The binder covers a mixed surface on an N-acetylmuramoyl-L-alanine amidase from unclassified Oceanospirillaceae: an aromatic-rich helix, short strands, and loops dotted with basic residues. All structures and binding outcomes here are computed, not measured.

Target: MGVLMRKVFLWLLLQSLVIESVNAKTSTESKSRNVAVDSIVLHSIGGPYCKNAAVKYSAANGDGDRWIAFFARHRVLGIHYVVDRFGRVYAGISENKIANHTLGWNPFSIGIELVNNGDGVELYPKVQTDALIELTKGIMSRHRAISKHNIVRHSDVDHSEFSCGGVSYKRKTDPGQLFDFEYFLDKI

Starting binder: MDEQDLMFLERLLDYFYNLGEGDPAAAEFMEEIEDNGYSPEEQYDKMIKFLKDNGYPLSILESLI

Predicted starting complex, target first:
Amino acid sequence: MGVLMRKVFLWLLLQSLVIESVNAKTSTESKSRNVAVDSIVLHSIGGPYCKNAAVKYSAANGDGDRWIAFFARHRVLGIHYVVDRFGRVYAGISENKIANHTLGWNPFSIGIELVNNGDGVELYPKVQTDALIELTKGIMSRHRAISKHNIVRHSDVDHSEFSCGGVSYKRKTDPGQLFDFEYFLDKI
Amino acid sequence: MDEQDLMFLERLLDYFYNLGEGDPAAAEFMEEIEDNGYSPEEQYDKMIKFLKDNGYPLSILESLI
Repeated sequence: MGVLMRKVFLWLLLQSLVIESVNAKTSTESKSRNVAVDSIVLHSIGGPYCKNAAVKYSAANGDGDRWIAFFARHRVLGIHYVVDRFGRVYAGISENKIANHTLGWNPFSIGIELVNNGDGVELYPKVQTDALIELTKGIMSRHRAISKHNIVRHSDVDHSEFSCGGVSYKRKTDPGQLFDFEYFLDKI
Repeated sequence: MDEQDLMFLERLLDYFYNLGEGDPAAAEFMEEIEDNGYSPEEQYDKMIKFLKDNGYPLSILESLI
């Protein structure tokens, strides 16, 4: 057994041990649920807005450590998980607590944010999708009322609009067409 | 504020711009924001206060993220 094979084995062990579980500070206003968790809502950070009568896209600058910290310090919004471009998973609000992430869905859903510019240009890296698949399987094993039919995109359930240059647009487009939702549902 | 907070503030500013098209109090509020050189943190705090004071549910922020 050569030194090279020991170095490769040690490197694989170190990769397995780099599992970031960041306990972001939860909002002091997080409430316990009084219904079973039966749903997951998938989000992405970026998305469209209006500036100077033109549709612009909010870039998701930074990655999972920055975005979990944003949710942790926000006085109103919350999230259960952030999955970043490198497939790192950051835990936010505890699964048994309500996070404010999706109007009308919060009491019975888990919210997961994918870090992405949400601009229809930035692809979702395979490692990010793979991490989301593994995370989702774990959530479903803990919450048996969740089925594939109760896993939705934020764009599926938030129908809010904004006006830009006299034209109405959907405000929520996340996680968008570049997220292979059919593939994801097939693999969980 | 860091880049993540400033990104959210831009979405909140857009929301308020749209709100001012149908709510004269919101339009007047946005003129004050534009005219007074408030810091990003001050703008954010004033916007949250405006929503509370004028009967807007804070759950609308969930459509901004």

Each trial mutates the template, the best design so far. Mutations always name binder residues.

## Trial 1

What does D2Q/L61F do? Binder D2 forms a salt bridge with target R73, while L61, in helix 4, rests against target V76 and L77. The result is a large predicted loss, with no reliable pose. Lost charge or added bulk could be responsible.

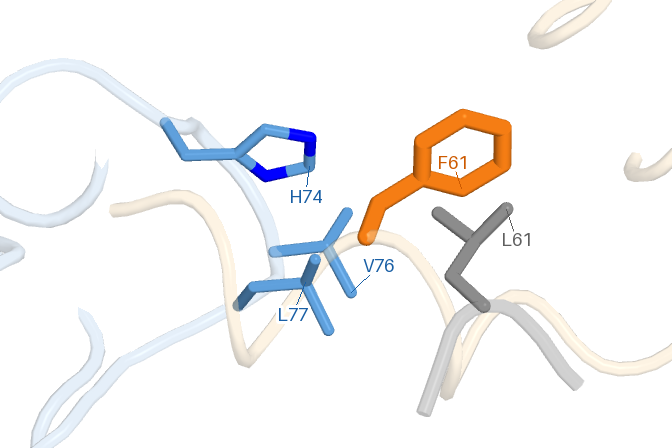
L61F overlaid on the template's pose near target H74, V76 and L77, with the old side chain gray, the new orange and target residues blue. Each close-up shows one of several predicted models, with close polar atoms joined by dashes; the text follows the consensus of the predictions, so the two can differ.

## Trial 2

How does E3N/F8Y/N18H/S63T fare? On the target, E3 grazes N61, F8 contacts F70, H74 and L77, N18 meets F162 and S163, and S63 hydrogen-bonds to D158. A large predicted loss follows. The binder's placement becomes uncertain, and no single mutation can be blamed.

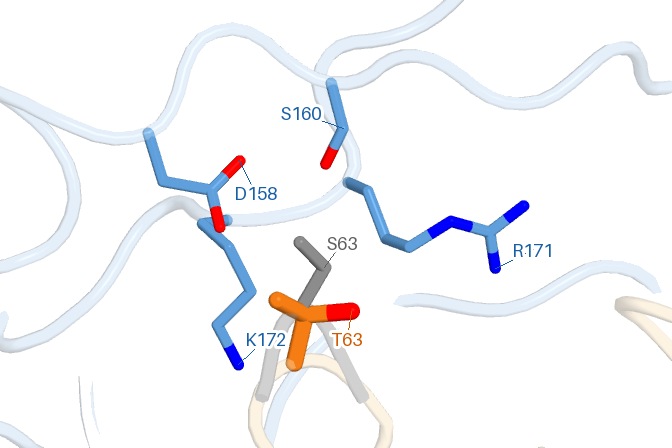
S63T overlaid on the template's pose near target D158, S160, R171 and K172.

## Trial 3

What about D2Q/M7N? D2 pairs with target R73, and M7, in helix 1, nestles against target I45, S58 and W67. Together they bring a large predicted loss. Q2 touches R73 without a salt bridge, and N7 hydrogen-bonds to S58 and the A59 backbone. These bonds may poorly replace hydrophobic packing, though the missing charge could also matter.

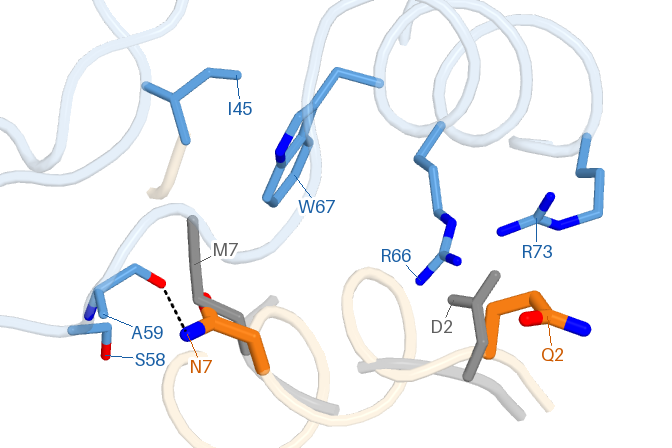
M7N and D2Q with target I45, S58, A59, R66, W67 and R73.

## Trial 4

What comes of E21S/L58F? E21 brushes target S163, and L58, in helix 4, leans on target V76. This is a predicted loss. S21 makes no lasting contact, F58 still meets V76, and binder N18 leaves target F162. These small shifts offer no clear explanation.

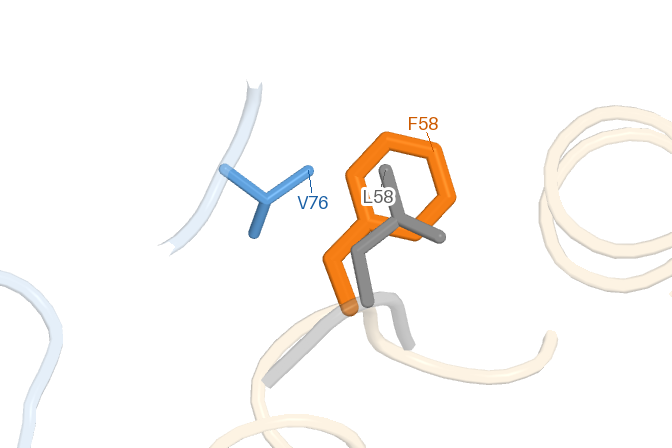
L58F beside target V76.

## Trial 5

How does E3T/L58Q compare? E3 only skims target N61, while L58 covers target V76. The predicted loss is large, and no dependable pose emerges. Position 58 may prefer leucine's shape and nonpolar character, but E3T clouds that inference.

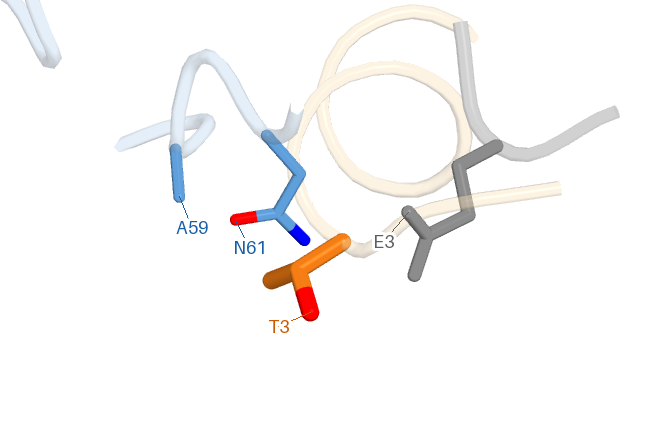
E3T overlaid on the template's pose near target A59 and N61.

## Trial 6

What does E62L do alone? In helix 4, E62 lies against target L77, N100, H101 and T102, hydrogen-bonding to N106 and the L103 backbone. The swap causes a large predicted loss, leaving the pose uncertain. Leucine's side chain cannot hydrogen-bond, which probably suits this partly polar site badly.

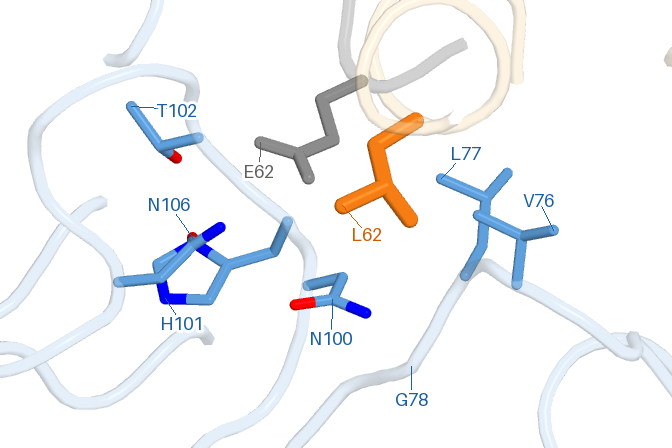
E62L overlaid on the template's pose near target L77, N100, H101, T102 and N106.

## Trial 7

What follows from E3K/E10R? E3 lightly touches target N61; E10, in helix 1, hydrogen-bonds to target Y49 and pairs with K51. The answer is a large predicted loss, without a trustworthy pose. R10 may repel K51, although both mutations reverse a charge.

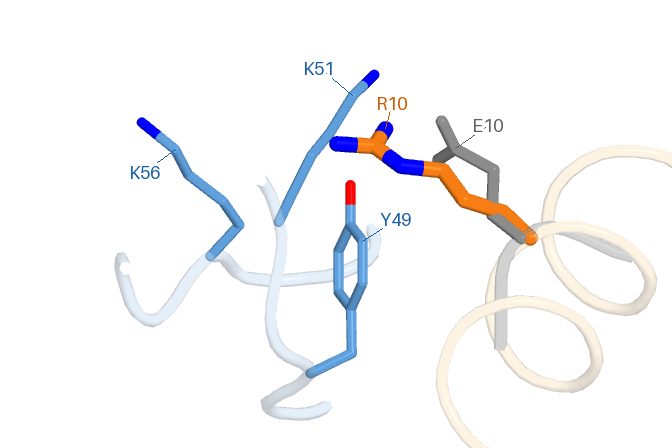
E10R overlaid on the template's pose near target Y49, K51 and K56.

## Trial 8

Where does Q4L/F8L/E10W/Y44T lead? On the target, Q4 hydrogen-bonds to the N61 backbone and contacts R66, W67 and F70. F8 also meets F70, E10 pairs with K51, and Y44 hydrogen-bonds to H74. The set yields a large predicted loss and no settled placement, plausibly because several polar contacts and an aromatic ring change at once.

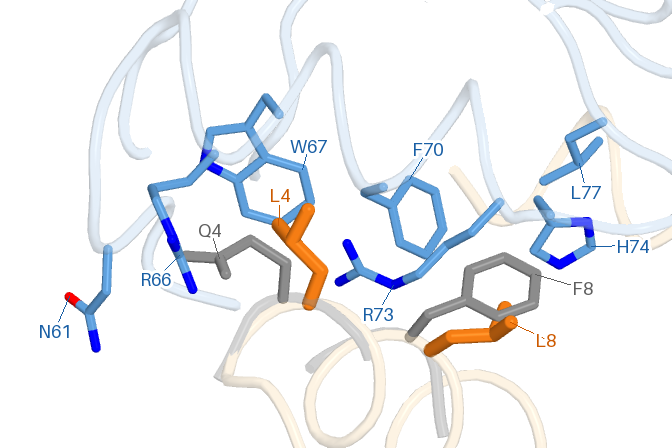
Q4L and F8L overlaid on the template's pose near target N61, W67, F70, H74 and L77.

## Trial 9

And Q4F/E10W/E62L/L64E? The old residues touch target N61 and W67 (Q4), Y49 and K51 (E10), the N100 loop (E62), and R171 (L64). A large predicted loss results, with the pose unresolved. E62L suffices for such a loss, so the other mutations cannot be judged.

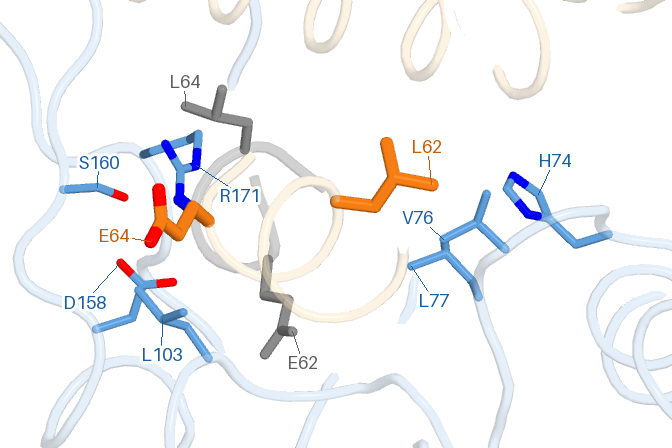
E62L and L64E with target V76, L77, L103, D158 and R171.

## Trial 10

What happens with L13K/E62Y? L13, in helix 1, has no regular target contact, while E62 hydrogen-bonds to target L103 and N106. The pair gives a predicted gain and becomes the template. Y62 spreads across target L77 and N100 through L103, hydrogen-bonding to N100, and binder S63 now touches target K172. Tyrosine offers a broad ring plus the hydrogen bonding leucine lacks. That is the likely reason, since K13 makes no steady contact, but neither mutation is tested alone.

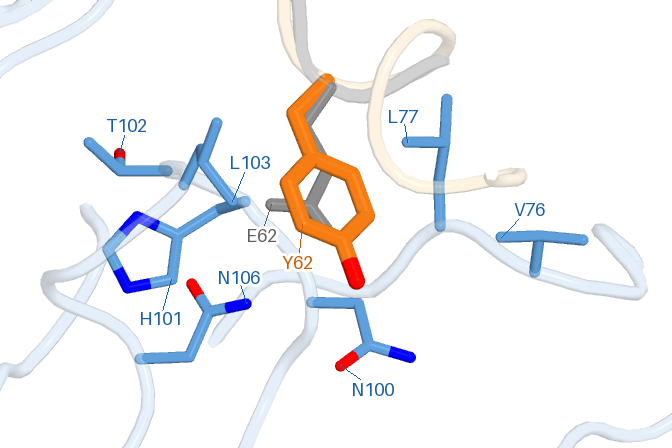
E62Y with target L77, N100, H101, T102, L103 and N106.

## Trial 11

How does E3Y/F8K/L61I/I65W perform? In this template, E3 hydrogen-bonds to target N61. F8, L61 and the terminal I65 all meet target L77, with F8 and I65 also touching F70. The outcome is a large predicted loss and an unreliable pose. Charge and bulk may disrupt this hydrophobic cluster.

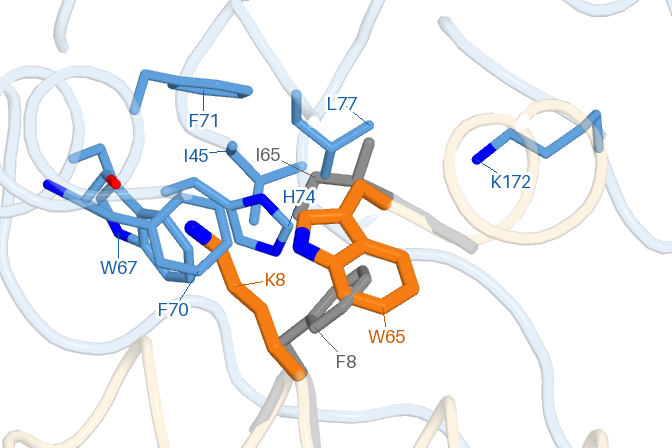
I65W and F8K overlaid on the template's pose near target I45, F70, F71, H74 and L77.

## Trial 12

What does I65V do? I65 contacts target I45, F70, F71 and L77, and its backbone hydrogen-bonds to K172. Predicted binding is essentially unchanged, so the template stays. V65 keeps F70, F71 and K172 but loses I45 and L77, and binder Y62 drops its bond to target N100. The retained contacts apparently suffice.

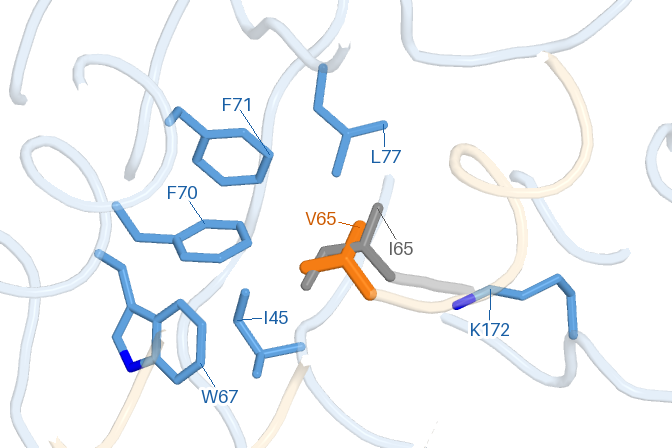
I65V with target I45, F70, F71, L77 and K172.

## Trial 13

What of Q4M/D5E/E10L/N18K? Along helix 1, Q4 and N18 hydrogen-bond to the target backbone at N61 and S163, while D5 and E10 pair with target R73 and K51. The combination produces a large predicted loss, with no convincing placement. Removing polar partners at positions 4 and 10 may contribute.

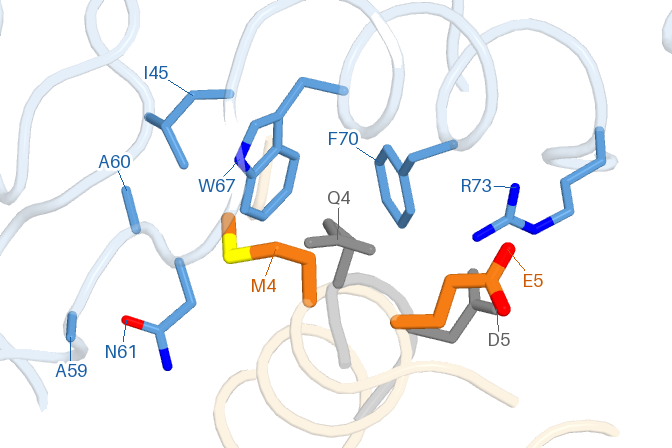
Q4M and D5E overlaid on the template's pose near target N61, W67, F70 and R73.

## Trial 14

How does M7F fare? M7 sits against target I45, S58 and W67. This mutation earns a predicted gain and is carried forward. F7 keeps those neighbors and adds G46, A59 and A60, while binder R11 shifts its packing from target G47 to Y49. The ring probably fills this largely nonpolar pocket better than methionine or the small, polar asparagine.

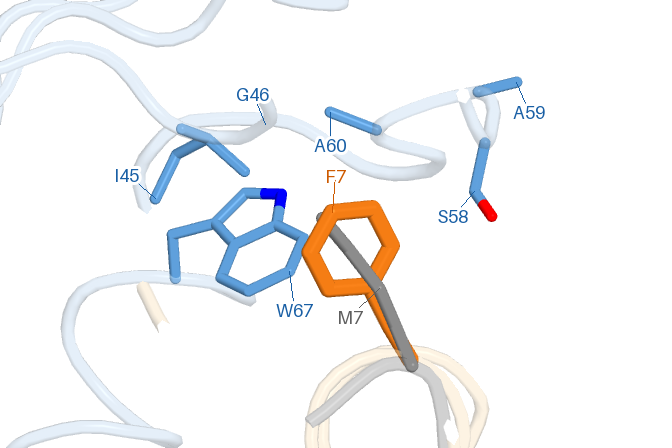
M7F with target I45, G46, S58, A59, A60 and W67.

## Trial 15

What does D14A/F29L/M47L/K52E bring? D14, in helix 1, touches target Y49, hydrogen-bonds to the C50 backbone and pairs with R171. F29 (helix 2), M47 and K52 (helix 3) lack steady target contacts. A predicted gain makes this the template. A14 retains only Y49, which binder R11 leaves, and L29 and L47 stay off the interface. E52 forms a salt bridge with target R75, which may help, though no mutation is isolated.

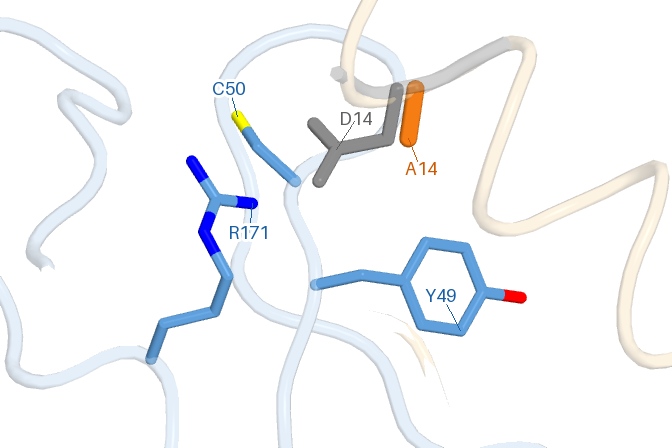
D14A with target Y49, C50 and R171.

## What the target wants

The best design carries M7F/L13K/D14A/F29L/M47L/K52E/E62Y, a large predicted gain over the start, with a confidently modelled interface.

Final binder: MDEQDLFFLERLKAYFYNLGEGDPAAAELMEEIEDNGYSPEEQYDKLIKFLEDNGYPLSILYSLI

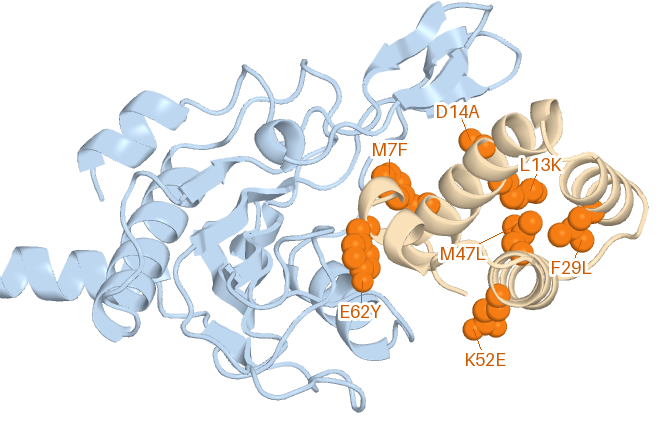
The final complex, with the target pale blue, the binder pale orange and mutated side chains as orange spheres.

The predictions favor phenylalanine at binder position 7, against target I45 and W67, and appear to favor tyrosine at 62, along the target's N100 loop. Nonpolar F8, L58, L61 and I65 cover the patch formed by target F70, F71, V76 and L77, with valine tolerated at 65.

Around this core, the favored design places acids at 2 and 5 for target R73, at 10 for K51 and at 52 for R75. Binder Q4, R11, N18, Y44 and S63 supply hydrogen bonds, while the acid at 14 appears dispensable.

The clearest thing to avoid is leucine at 62. Polar replacements at 7, 8 or 58, extra bulk at 58, 61 or 65, and removing the acids at 2 or 10 also accompany predicted losses, though only in combination with other mutations.